# Substitutions in a minibinder against a Sphingomonas UrcA family protein

The binder covered a surface of the Sphingomonas UrcA family protein where an exposed strand lay beside a helix. The strand offered backbone hydrogen bonds, nonpolar side chains sat between strand and helix, and charged residues lined the margins.

Target sequence: MLLMLQSAPPAPPPEEEILVLSRKMRLIEVDIKAPRRRGKLVLERCRVTNPTGRPELDAIPCEAARACMLDNPATRKQLSQCVEDKAQVRLDAVVAAWRTAA

Starting binder, 77 residues: QPAVPPLDVVALLDDGDGFAWLRARRDGDYVYITIAETDPDDPDLRDFRIRTVPYPAAEVRALTADVAERIYDEVAR

All structures and outcomes here were computed rather than measured, so every effect on binding is a prediction.

In the starting model, binder strand 5 paired with the target strand at V30 and I32, while binder strands 3 and 4 faced the target helix carrying K77, S80, E84 and D85. Each step was made from, and compared with, the best design so far, called the incumbent. Substitutions always refer to the binder.

## 1. D47R

Binder D47, in strand 5, lay against target K33 and formed a salt bridge with it. Replacing it with arginine gave a large predicted gain, and the variant became the incumbent.

R47 still touched target K33, without the salt bridge. Binder R25 gained contact with target Q88 and binder I50 with target V30, while binder R49 lost its salt bridge to target D31. These contacts did not readily explain so large a gain. Arginine generally suits a strand better than aspartate and may have steadied the paired edge.

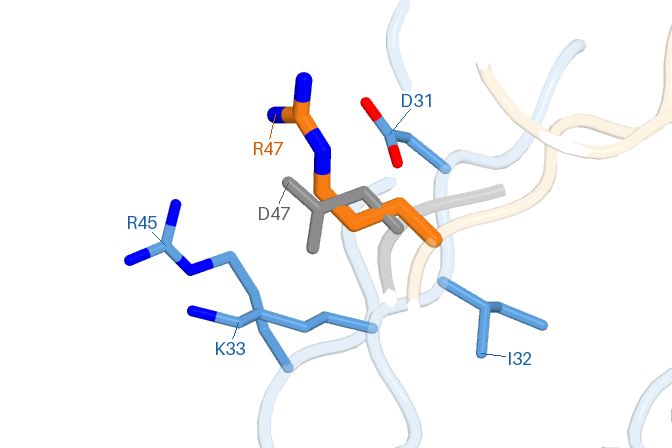
D47R with target D31, I32, K33 and R45, showing the old side chain in gray, the new one in orange and target residues in blue. Only one of the repeated predictions is pictured each time, with dashes for its possible hydrogen bonds; the text follows the consensus of the predictions, so the two can differ.

## 2. A36I

Isoleucine replaced binder A36, a strand 4 residue that only grazed target S80. The substitution was predicted to impair binding and was dropped.

I36 made no more of that contact, and binder I50 lost its packing against target V30 and S80. The branched side chain probably crowded the neighboring strand.

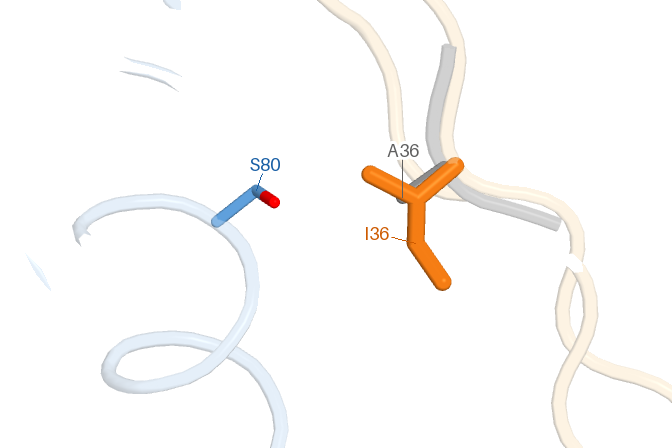
A36I beside target S80.

## 3. F19E, R25W, A36L and R49F

Binder F19 rested against target R76, K77 and S80, and binder R25 paired with target E84 and touched Q88. Binder A36 and R49 had only marginal contact with target S80 and V30, respectively. Changed together, they came out far behind in the prediction, and the incumbent stayed.

The variant could not be placed reliably on the target. Losing an aromatic contact, removing a salt bridge and crowding position 36 were all plausible causes, but none was isolated.

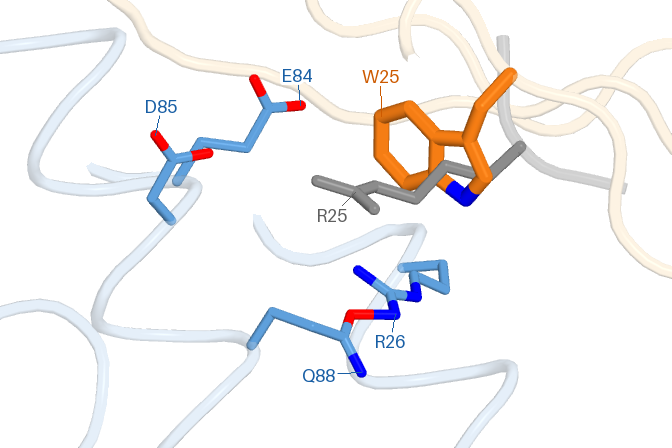
R25W with target R26, E84, D85 and Q88.

## 4. T34I

Binder T34, in strand 4, sat against target E84. Isoleucine there brought a predicted loss, so threonine was retained.

I34 kept the contact, leaving no obvious explanation. A small hydroxyl side chain may be a better neighbor for a carboxylate, and threonine had hydrogen-bonded to target E84 in the starting model.

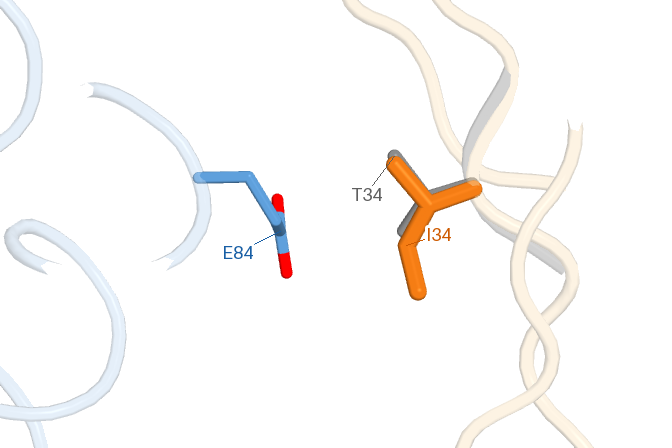
T34I beside target E84.

## 5. F48R

Binder F48 shared a backbone hydrogen bond with target I32 and nestled among target I32, R76, L79 and S80. Arginine in its place was predicted to destabilize the complex greatly and was not kept.

No dependable bound arrangement emerged. The likely problem was a positive charge in a partly nonpolar pocket, close to target R76.

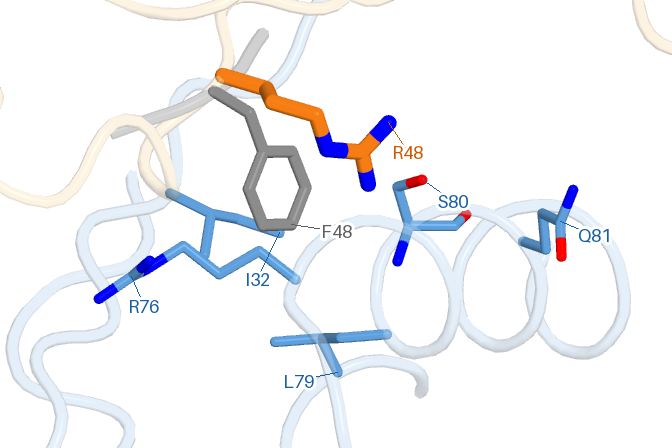
F48R laid onto the earlier design's pose, with target I32, R76, L79, S80 and Q81.

## 6. A11L, R23Q, R25F and T34S

Binder R23 formed salt bridges with target E84 and D85, and binder R25 bridged to target E84 and touched Q88. Binder T34 also met target E84, while binder A11 brushed target K77. The combined substitutions produced a large predicted loss and were discarded.

Q23 scarcely reached target E84, F25 held no lasting contact, and L11 remained at the fringe of target K77. Binder S34 hydrogen-bonded to target E84, which binder I50 now touched too. Removing the arginines from this acidic patch seemed the likeliest cause, although the effects could not be separated.

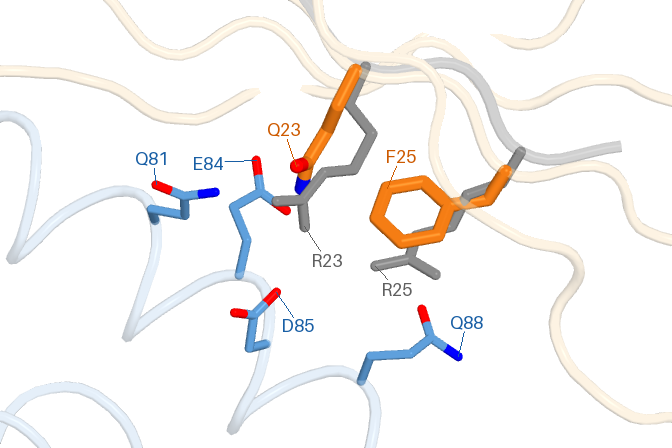
R23Q and R25F with target Q81, E84, D85 and Q88.

## 7. F48L

Leucine replaced the binder's F48 ring among target I32, R76, L79 and S80. This variant came out behind in the prediction, and phenylalanine stayed.

L48 preserved the backbone hydrogen bond and most of the packing but no longer reached target L79. Together with the heavier loss for arginine, this suggested that the pocket favored a side chain both nonpolar and large.

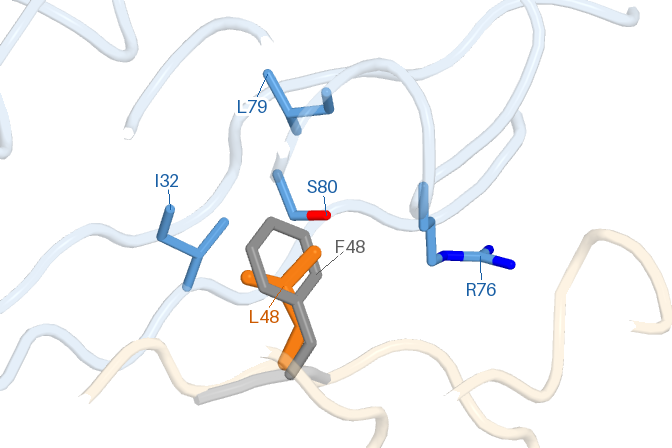
F48L with target I32, R76, L79 and S80.

## 8. A11D and D44S

Binder A11, in strand 2, lightly touched target K77, and binder loop residue D44 had no persistent target contact. The pair of substitutions was expected to enhance affinity, and both entered the incumbent.

D11 formed a salt bridge with target K77, while S44 stayed off the interface. Binder R49 came to rest against target D31, and binder R46 was no longer near the like charge of target K33. The new bridge was an appealing explanation, but A11D was never tested alone.

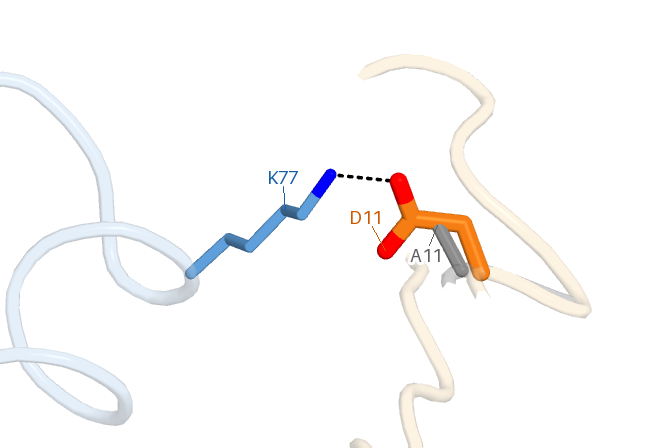
A11D beside target K77.

## 9. F19L and I50Y

Binder F19 covered target R76, K77 and S80. Binder I50 made a backbone hydrogen bond with target V30 and fitted against target V30, S80 and V83. Substituting both was predicted to impair binding severely, and the incumbent stood.

The variant's position on the target was uncertain. Tyrosine may have been too large for the space between target strand and helix, and leucine may have covered the helix less well than phenylalanine.

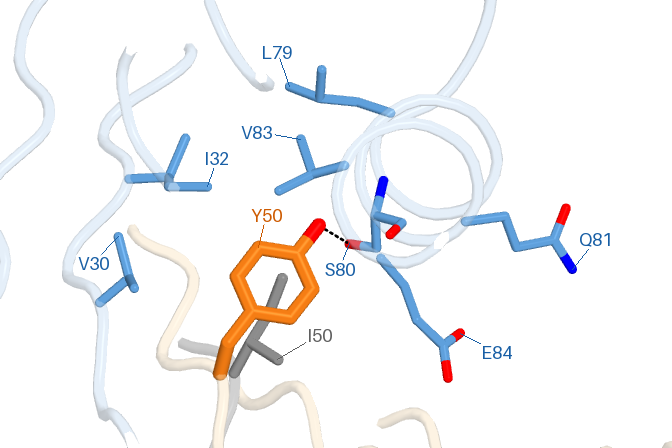
I50Y with target V30, I32, L79, S80, Q81, V83 and E84.

## 10. P6V and A65P

Neither P6, in binder strand 1, nor A65, in the binder's helix, held steady contact with the target. With valine and proline in their places, predicted binding was essentially unchanged, and the pair was not adopted.

Both positions remained away from the interface. Binder R49 lost its contact with target D31, which suggested that this contact mattered little.

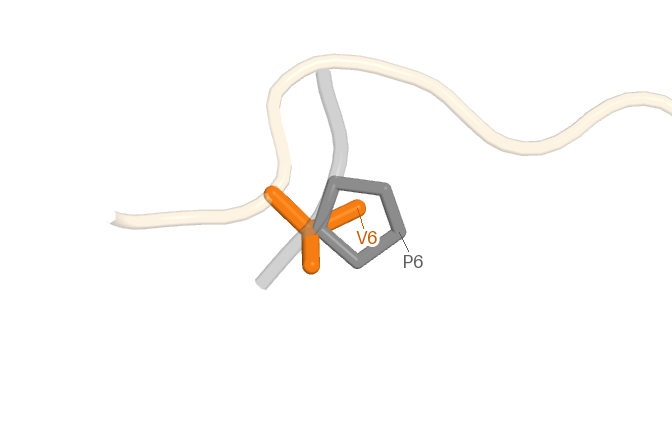
P6V, with no target residue close enough to draw.

## 11. I35R

Arginine replaced binder I35, a strand 4 residue without a regular target partner. The prediction came out about level, so the incumbent remained.

R35 found no partner either, which probably explained the tolerance. Binder I50 picked up contact with target E84 to no evident benefit.

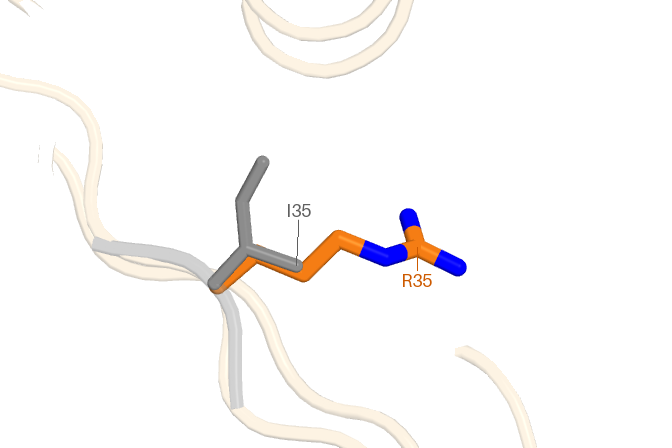
I35R, with no target residue within drawing range.

## 12. P6V, G18R, I35R and L45G

Of these binder residues, only L45 engaged the target consistently, through a hydrogen bond from its loop backbone to target R76. The set was predicted to stabilize the complex, and all four substitutions were carried forward.

G45 only skimmed target R76, and V6, R18 and R35 made no sustained target contact. Binder D17 lost its salt bridge to target R76, while binder D11, D27 and I50 gained packing against target K77, R26 and E84, respectively. The contacts gave no clear explanation. P6V and I35R had appeared in neutral steps, hinting at the loop substitutions or a combined effect.

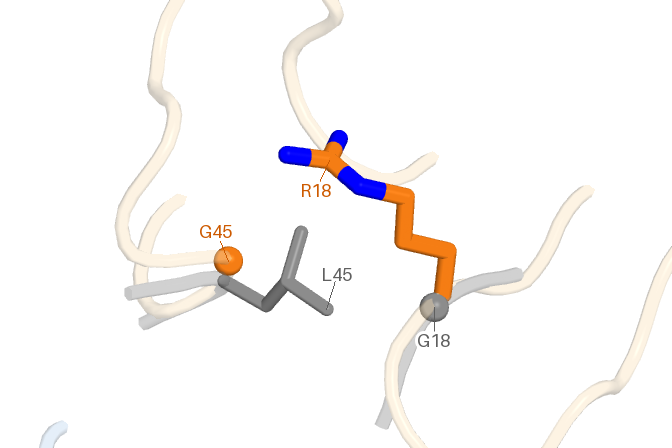
L45G and G18R, with no target residue near enough to show.

## 13. F19L, R23L, T34I and V53A

Binder F19 lay over target R76, K77 and S80, and binder R23 bridged to target E84 and D85. Binder T34 touched target E84, and binder V53 grazed target L27. Together, the substitutions were expected to reduce affinity sharply and were rejected.

The model did not settle on a trustworthy complex. T34I had already fallen behind alone, and removing the charge at 23 and the ring at 19 plausibly added to the cost.

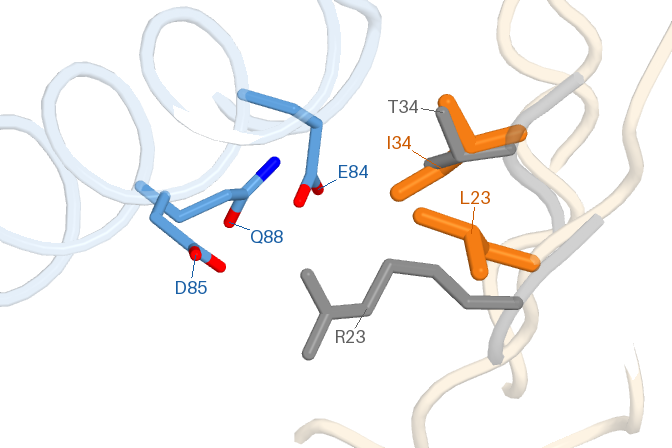
R23L and T34I laid onto the earlier design's pose, with target E84, D85 and Q88.

## 14. D8N

Binder D8, a loop residue lacking stable target contact, became asparagine. There was no appreciable predicted gain or loss, and aspartate stayed.

N8 also remained clear of the target, so the charge here appeared unimportant to the interface.

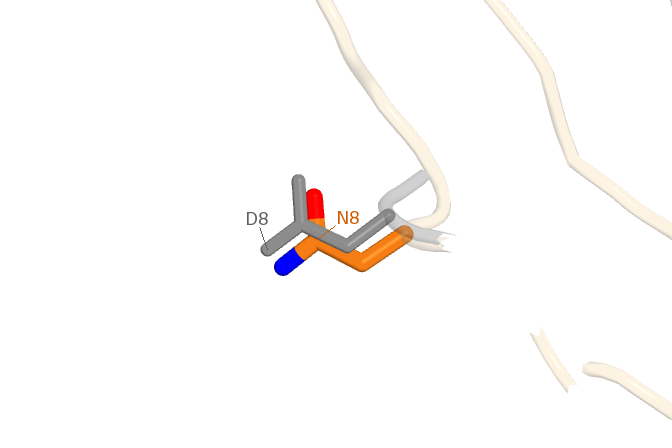
D8N, with no target residue close enough to appear.

## 15. R49L

Binder R49, in strand 5, leaned on target D31. Leucine left expected affinity about where it was and was not taken up.

L49 kept the same contact, implying that a positive charge was not needed there despite the acidic neighbor.

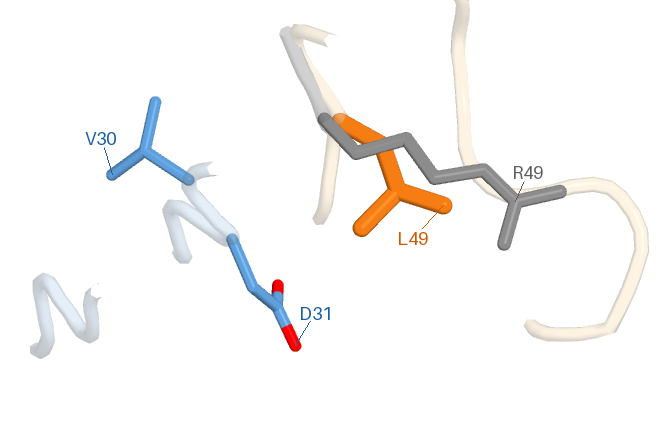
R49L with target V30 and D31.

## 16. A36G and R46K

Binder A36 just reached target S80, while binder R46 shared a backbone hydrogen bond with target A34 and touched P35. The double substitution roughly tied with the incumbent in the prediction and was not kept.

G36 lost its marginal contact. K46 retained the arginine's interactions and also touched target R76. The backbone bond probably did not depend on which basic side chain was present, and glycine added no crowding.

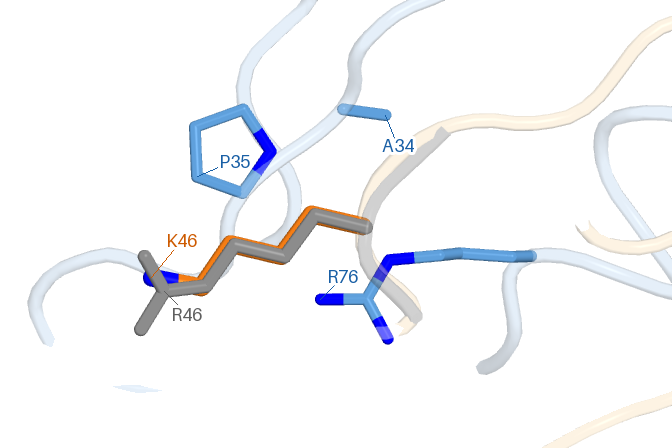
R46K with target A34, P35 and R76.

## The final design and what the predictions favored

The best design was the incumbent from step 12, carrying P6V, A11D, G18R, I35R, D44S, L45G and D47R. It came out far ahead of the start in the prediction, with a confidently modeled interface.

Final binder: QPAVPVLDVVDLLDDGDRFAWLRARRDGDYVYITRAETDPDDPSGRRFRIRTVPYPAAEVRALTADVAERIYDEVAR

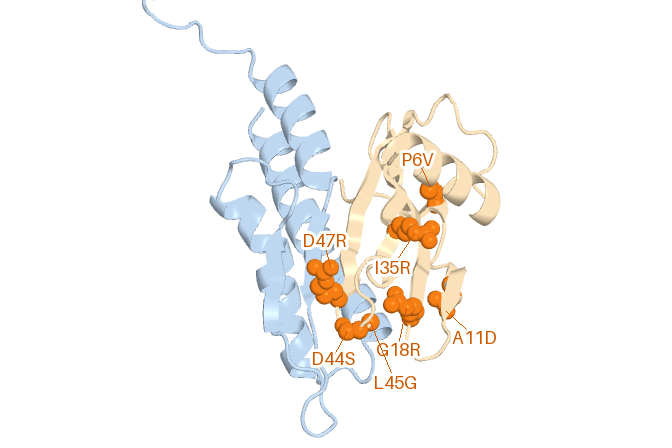
The whole final complex, with the target in pale blue, the binder in pale orange and side chains that differ from the start as orange spheres.

The predictions favored a binder edge paired with the target strand, with backbone hydrogen bonds from binder positions 46, 48, 50 and 52 to target A34, I32, V30 and I28. Along that edge, arginine at 47 did far better than aspartate, despite giving up a salt bridge. The binder's nonpolar core comprised a large aromatic at 48 reaching target L79, isoleucine at 50 against target V30 and V83, and the rings of binder F19 and W21 on the target helix. Within this core, only position 48 was tested alone.

Around the core, the favored design matched charges: binder R23 and R25 faced target E84 and D85, binder D11 and D14 faced target K77, and binder D27 faced target R26. Binder positions 8, 35 and 49 tolerated the single substitutions tried. The predictions argued against bulk at binder position 36, isoleucine in place of the small polar residue at 34, and a smaller or charged side chain at 48. On the weaker evidence of combined substitutions, they also disfavored removing the ring at 19, enlarging position 50, or stripping the arginines that faced the target's acidic patch.